# Binder edits against a Flavobacteriaceae DUF4890 protein

The target is a DUF4890 domain-containing protein from Flavobacteriaceae.

Target sequence: MKKIVLILLVVVSFSTTTYGQSKWHEKQNNYFVEQAGKEFGLKNDQKKELKEKRMEMIMSFVNSNKALKNGELTKEQQKEKRREASKKFNSYFSQLVGKPYAEVEPFLKRMRDEIKNLK

Starting minibinder: SDKEYRILLANTLKFLEAMEEMIEDPPEKVEKQMKKVVKVIKKGTTRSYAPELIKVLEELVKKVEEFFDSDDEIAKAFIFIVKLIIKALKD

Structure prediction before any mutation:
């Protein structure tokens, strides 16, 4: 009985706590930026900007997930917000590397797979 | 009791949702293990399922420890809470 009350308090506290960004997200972004720099020849200033723009996309995803859970968005609205954030980043990235989307899409798909396997 | 077990299940699910909310694109093996936990919870809501649930929760802790940095504050909080749930299930 007392153990169950403690677990409820901890779960509620965890669910209401704002942690900001996980170090996992920074690790993902560092990997993406380094791979993009190697494949597309990005300068250090471009890498810096790319890291910031990709983190903005990640935080848009996290915020849309929170809004869905809080009942502020429907599932369809949350999916659209994620789509909008992805399109914005992909457009920025294509422009940054000076290549049409079709030429950067294979890299973007590869990054999605490689990031899922990072240690 | 089965009633207490069902309360632990509800909290476990709520907690997994919180993890998914906070971590975008988690490591594949962590995500798969979270799905296994959900699958065991869906099998049944009586305490006879507790040993299987404990096993998949223990493996979840192992996967999070394997793939997240030891100083990741979100991962550390997640592991702490999952270990509390495991302790309550073993009670």
């Amino acid at each position: 009985m007392k153990k169950i009350v403690l677990i409820l308090l901890v779960v509620v506290s965890f669910s209401t706590t704002t942690y900001g960004q996980s170090k996992w997200h920074e690790k993902q972004n560092n990997y993406f930026v380094e791979q993009a720099g190697k494949e597309f020849g990005l300068k250090n200033d471009q890498k810096k900007e790319l890291k910031e723009k990709r983190m903005e996309m990640i935080m848009s995803f996290v915020n849309s997930n929170k809004a869905l859970k809080n009942g502020e968005l429907t599932k369809e609205q949350q999916k659209e917000k994620r789509r909008e954030a992805s399109k914005k980043f992909n457009s920025y990235f294509s422009q940054l590397v000076g290549k049409p989307y079709a030429e950067v899409e294979p890299f973007l798909k590869r990054m999605r797979d490689e990031i899922k396997n990072l240690k | 009791s089965d009633k207490e077990y069902r309360i632990l299940l509800a909290n476990t699910l709520k907690f997994l949702e919180a993890m998914e909310e906070m971590i975008e694109d988690p490591p594949e093996k962590v995500e798969k293990q979270m799905k296994k936990v959900v699958k065991v919870i869906k099998k049944g809501t009586t305490r006879s399922y507790a040993p299987e649930l404990i096993k998949v929760l223990e493996e979840l802790v192992k996967k999070v420890e394997e793939f997240f940095d030891s100083d990741d504050e979100i991962a550390k909080a997640f592991i702490f809470i999952v270990k509390l749930i495991i302790k309550a299930l073993k009670d």

All structures and binding outcomes here are computed predictions, with nothing measured experimentally.

## D to W at position 72

Basically, this edit pushes predicted binding downward from the starting design, our first reference. The binder's loop residue D72 rests against target K23 and hydrogen-bonds to target S22 and the W24 backbone. Tryptophan is bulky and cannot accept hydrogen bonds as aspartate does, which may explain why this mutant has no reliably modelled placement.

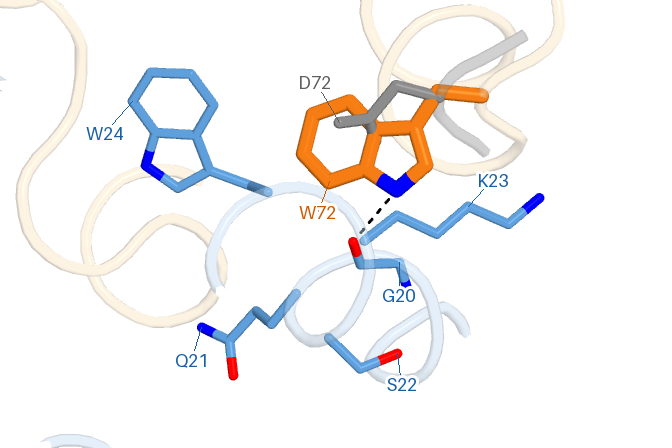
D to W at position 72, with the old side chain gray, the new one orange and target residues, including S22, K23 and W24, blue. Only one of the repeated predictions is pictured each time, with dashes for its possible hydrogen bonds; a bond that most other predictions lack is treated as absent in the text.

## D to Y at position 72

I'd call tyrosine a predicted loser too, and the binder's placement is again uncertain. With both aromatics faring poorly, I suspect this spot needs a compact hydrogen-bond acceptor. D72 stays.

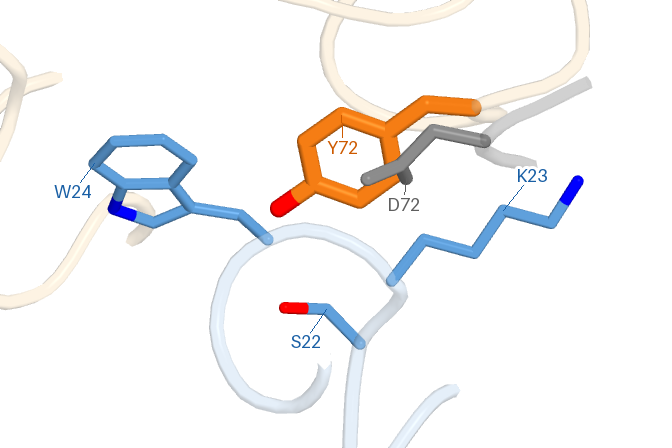
D to Y at position 72, beside target S22, K23 and W24.

## E to V at position 24

The predicted effect of this loop edit is favorable. Valine gives up glutamate's salt bridge to target R82 and hydrogen bond to N65. It keeps the backbone hydrogen bonds to target W24, H25 and Q28, still sits against H25 and F61, and adds I58. A small nonpolar side chain seems to suit that greasy patch, and this mutant becomes the reference.

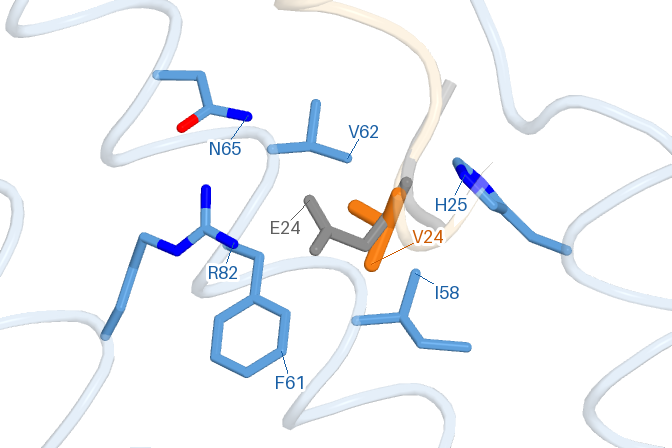
E to V at position 24, among target H25, I58, F61, N65 and R82.

## F to R at position 15

Arginine pushes predicted binding upward and is carried forward. In helix 1, the binder's F15 lies against target V11 and F14, whereas R15 only grazes target T16. Binder E21 gains contact with target K66, but packing on target I4, L8 and W24 is lost elsewhere. The contacts don't readily explain the improvement.

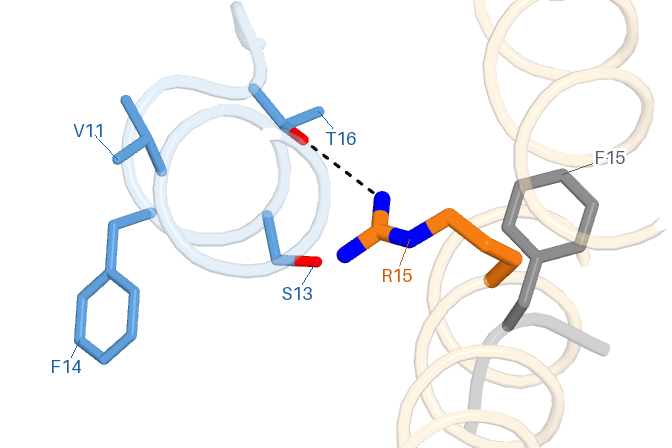
F to R at position 15, near target V11, F14 and T16.

## E to D at position 4

I'd call this one neutral for predicted binding. The reference's E4, in helix 1, has no consistent partner, while aspartate touches target M1. That contact at the chain's tip apparently adds little, so E4 stays.

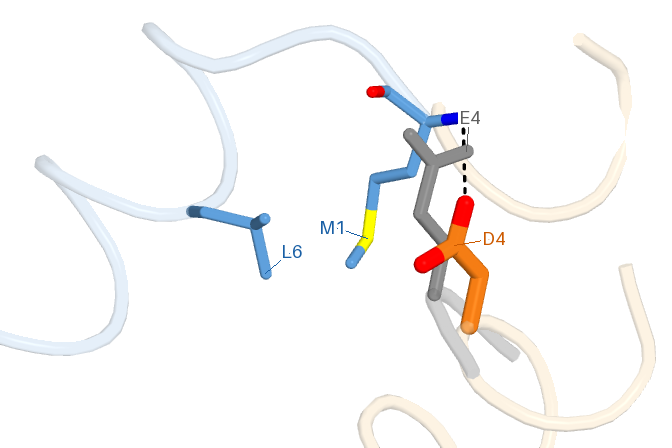
E to D at position 4, with target M1 and L6.

## P to K at position 26

The computed effect is strongly detrimental. The binder's P26 only brushes target W24 and K116, yet the lysine mutant cannot be placed with confidence. My inference is that proline's rigidity shapes the loop so its neighbours can bind. P26 is retained.

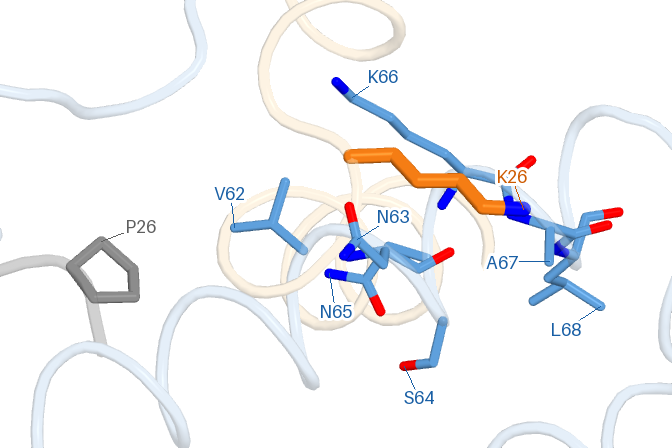
P to K at position 26, overlaid on the reference's pose, with target V62 through L68.

## N to A at position 11, E to R at position 28, K to D at position 87

Together, these edits push predicted binding upward, and all three enter the reference. In helix 2, the binder's R28 keeps glutamate's packing and backbone hydrogen bond with target K116 and adds a salt bridge to target D113. Binder position 11 in helix 1 loses a faint touch on target L9, and position 87 in helix 4 has no stable partner before or after. The new charge pair is a plausible contributor, but no mutant isolates it.

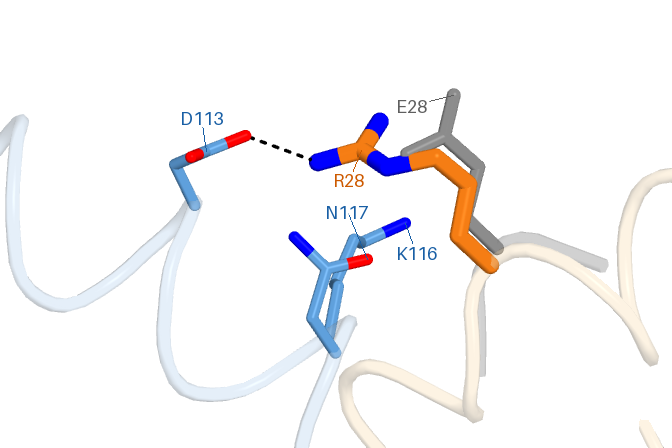
E to R at position 28, with target D113, K116 and N117.

## I to L at position 7, E to D at position 66, F to Y at position 68

I'd call this combination a predicted loser, and none of it is kept. The binder's L7 in helix 1 skims target L8, where isoleucine has no lasting contact, and loop residue Y68 leans on target W24 just as phenylalanine does. In helix 3, the shorter D66 loses the packing and salt bridge with target K119. The blame can't be assigned to any single edit.

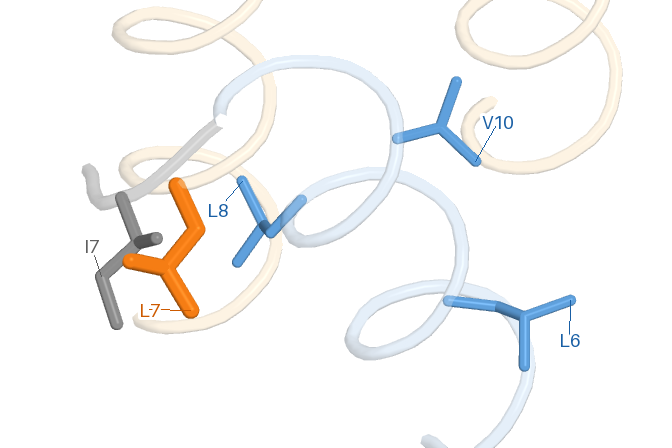
I to L at position 7, near target L6, L8 and V10.

## R to L at position 15

The modelled effect is favorable, making this the new reference. Where arginine now just brushes target F14, leucine settles against both V11 and F14. Binder L8 also picks up target I4, and binder A18 picks up target F14 and S15. Since phenylalanine loses to arginine in the earlier background, hydrophobicity alone isn't the explanation; leucine's size and shape may let the helix sit better.

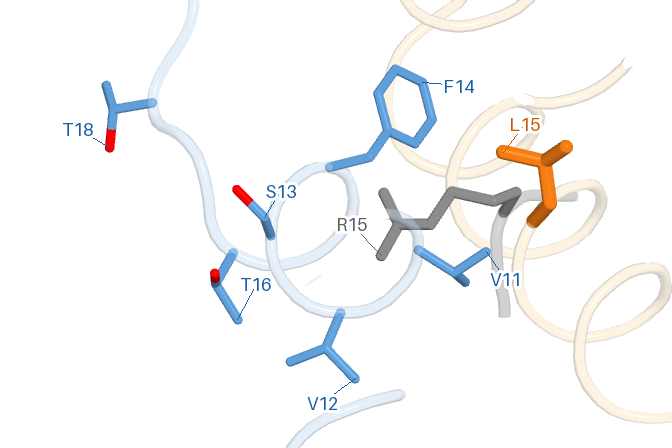
R to L at position 15, with target V11, F14 and T16.

## M to F at position 19

Basically, predicted binding goes nowhere. Either side chain at this helix 1 position makes only glancing contact with target F14, so the ring seems to offer nothing extra. M19 stays.

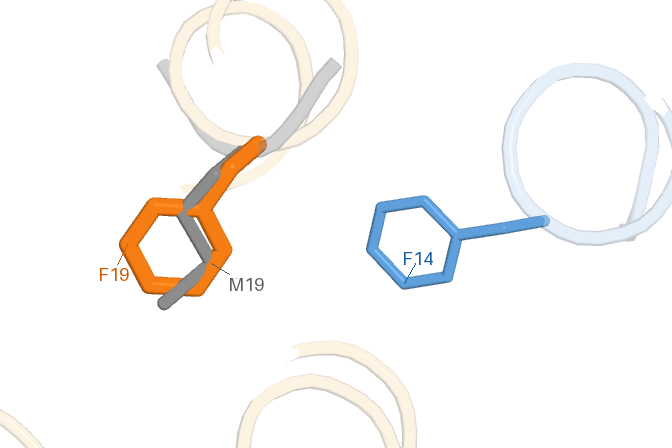
M to F at position 19, beside target F14.

## P to Q at position 27

I'd call this loop edit neutral in the predictions. Glutamine keeps proline's contact with target W24, adds K116 and hydrogen-bonds to the L118 backbone. Among other shifts, however, the salt bridges from binder E66 and D69 to target K119 and K27 disappear. Gains and losses may cancel, and P27 stays.

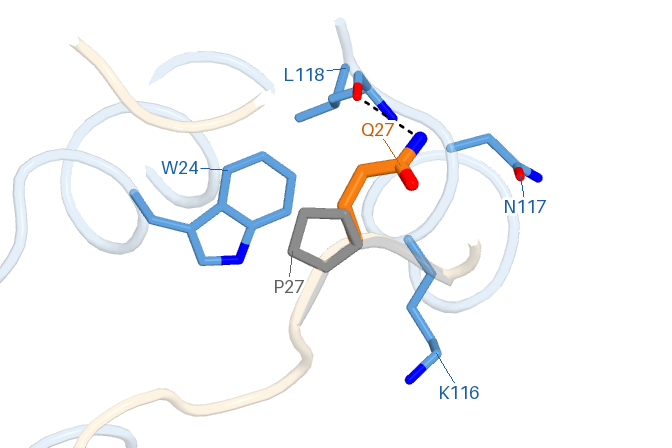
P to Q at position 27, with target W24, K116 and L118.

## K to E at position 14

The predicted effect of this charge reversal in helix 1 is neutral. Glutamate keeps lysine's packing against target V11 and adds a hydrogen bond to S15 and a salt bridge to K69. Those bonds may only repay the cost of shedding water. The reference keeps K14.

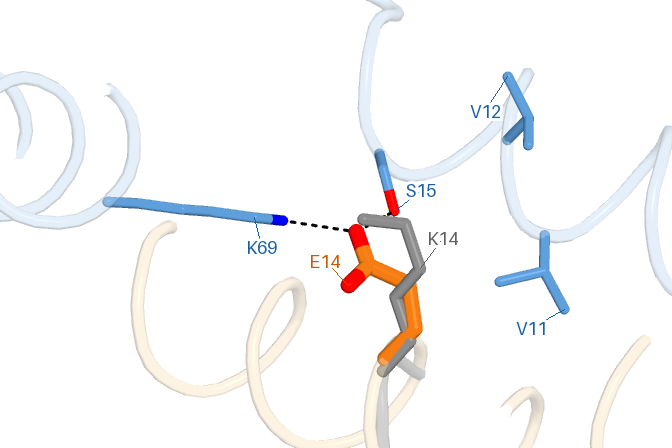
K to E at position 14, near target V11, S15 and K69.

## I to N at position 74

This edit pushes predicted binding sharply downward and is dropped. The binder's I74, in helix 4, nestles against target F14, Y19 and S22, while asparagine hardly reaches F14 and S22. Binder V24 also loses its backbone hydrogen bonds to target W24 and H25, although binder M22 gains one to H25. A polar residue here probably removes a hydrophobic anchor and unsettles the nearby loop.

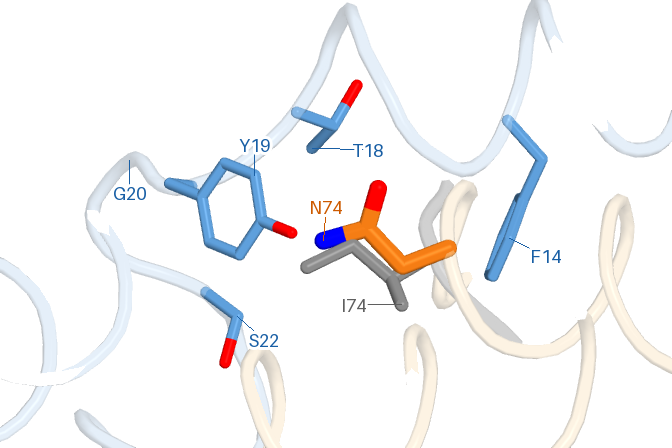
I to N at position 74, with target F14, Y19 and S22.

## I to W at position 23

I'd call tryptophan a predicted loser here, so I23 stays. Both loop residues contact target W24, but in the mutant, binder A18 and M22 lose target F14, and binder V24 loses its backbone hydrogen bond to target H25. The large ring may shift the binder, and new contacts from binder E4 and M19 don't appear to compensate.

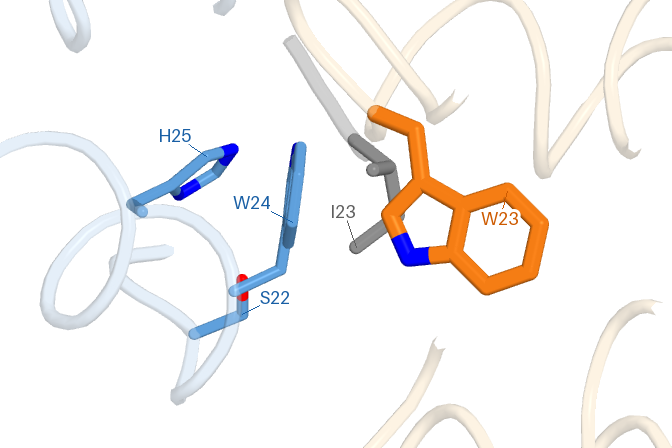
I to W at position 23, beside target S22, W24 and H25.

## F to H at position 67

The computed effect is neutral, and F67 stays. Phenylalanine in helix 3 rests on target K119, whereas histidine only skims W24, L118 and K119. The salt bridges from binder E66 and D69 also vanish, suggesting that this edge of the interface contributes little.

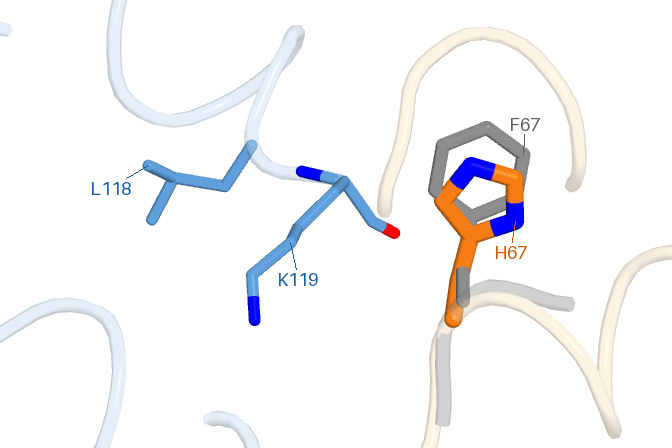
F to H at position 67, with target L118 and K119.

## E to L at position 66

Basically, leucine leaves predicted binding where it is. It gives up glutamate's packing and salt bridge with target K119, so that pair looks dispensable. This is further reason not to blame position 66 alone for the earlier combination's result. E66 remains.

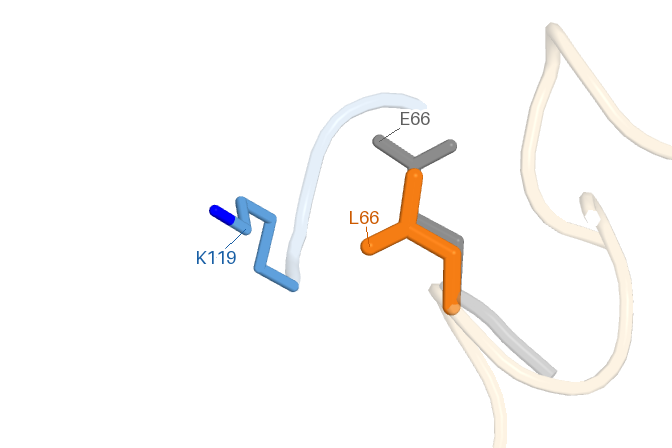
E to L at position 66, near target K119.

## A to E at position 18

I'd call this helix 1 edit a loser for predicted binding. Like alanine, glutamate sits against target F14 and S15, and it adds a hydrogen bond to S15 and a salt bridge to K69. However, binder I74 loses target F14. A larger, charged side chain may disturb the nonpolar packing, and A18 is kept.

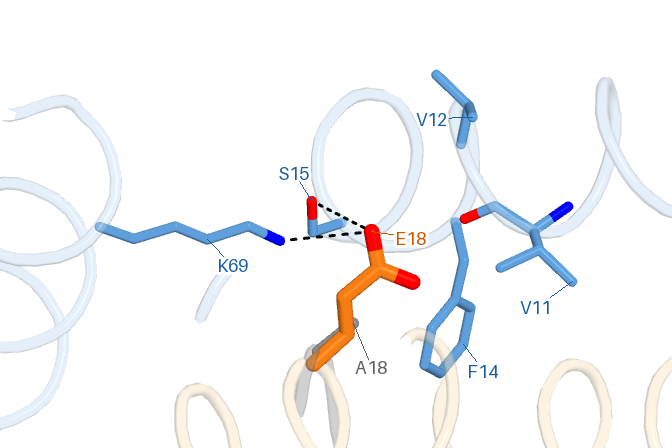
A to E at position 18, with target F14, S15 and K69.

## A to V at position 88

The expected effect on binding is neutral. Valine in helix 4 keeps alanine's contact with target K3 and reaches I7, while binder E4 gains target I4. Binder L84 loses target I7, though, so the packing seems mostly redistributed. A88 stays.

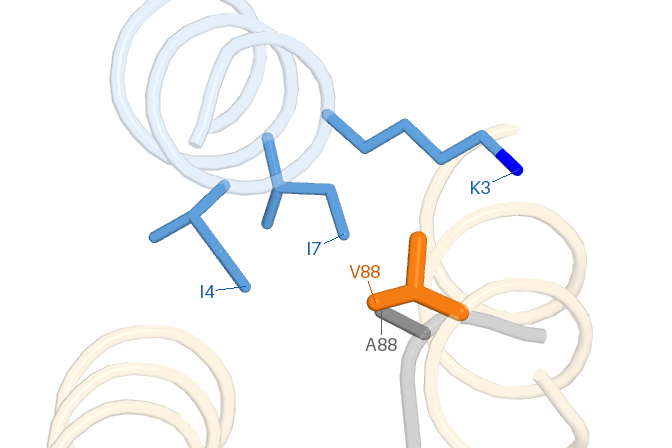
A to V at position 88, beside target K3, I4 and I7.

## K to M at position 14

Methionine moves predicted binding essentially nowhere and isn't kept. It contacts target V11 as lysine does, while binder I85 loses target I7. Lysine, glutamate and methionine fare alike, perhaps because each offers V11 a stretch of hydrocarbon.

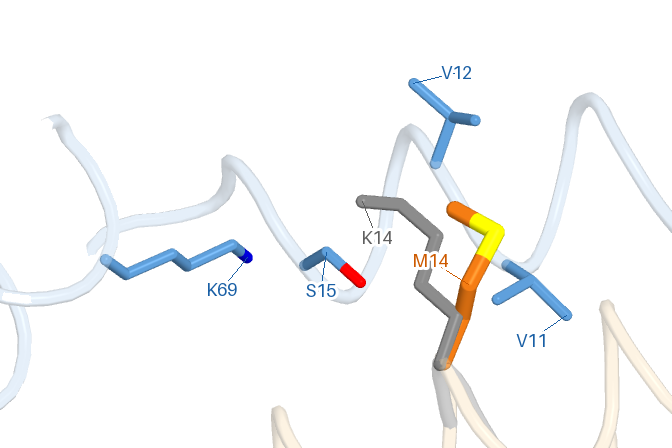
K to M at position 14, with target V11, S15 and K69.

## The best design and what the target wants

The best design carries N to A at position 11, F to L at position 15 (by way of R), E to V at position 24, E to R at position 28 and K to D at position 87. It is predicted to bind far better than the start, with a confidently modelled interface.

Final sequence: SDKEYRILLAATLKLLEAMEEMIVDPPRKVEKQMKKVVKVIKKGTTRSYAPELIKVLEELVKKVEEFFDSDDEIAKAFIFIVKLIIDALKD

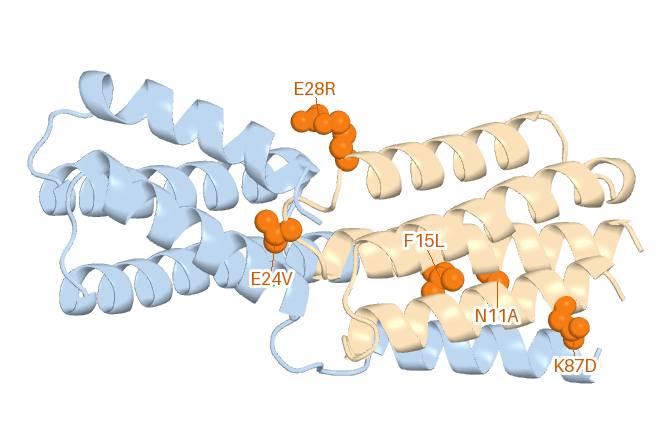
The final complex, with the target pale blue, the binder pale orange and side chains that differ from the start as orange spheres.

The predictions favor a well-fitted nonpolar face against target V11, F14 and Y19: leucine at binder position 15, a small alanine at 18 and isoleucine at 74. In the binder's loops, they favor valine at 24 against target I58 and F61, isoleucine at 23, proline at 26, and aspartate at 72 for hydrogen bonds to the target's S22 to W24 stretch. Binder R28 and D87 pair with target D113 and K3 in the final model, but they are supported only as a set with A11.

The predictions argue against large aromatics at binder positions 23 and 72, glutamate at 18, and especially lysine at 26 or asparagine at 74. Binder positions 4, 14, 19, 27, 66, 67 and 88 tolerate the single edits tried. Overall, preserving the central packing and loop hydrogen bonds looks more dependable than adding salt bridges.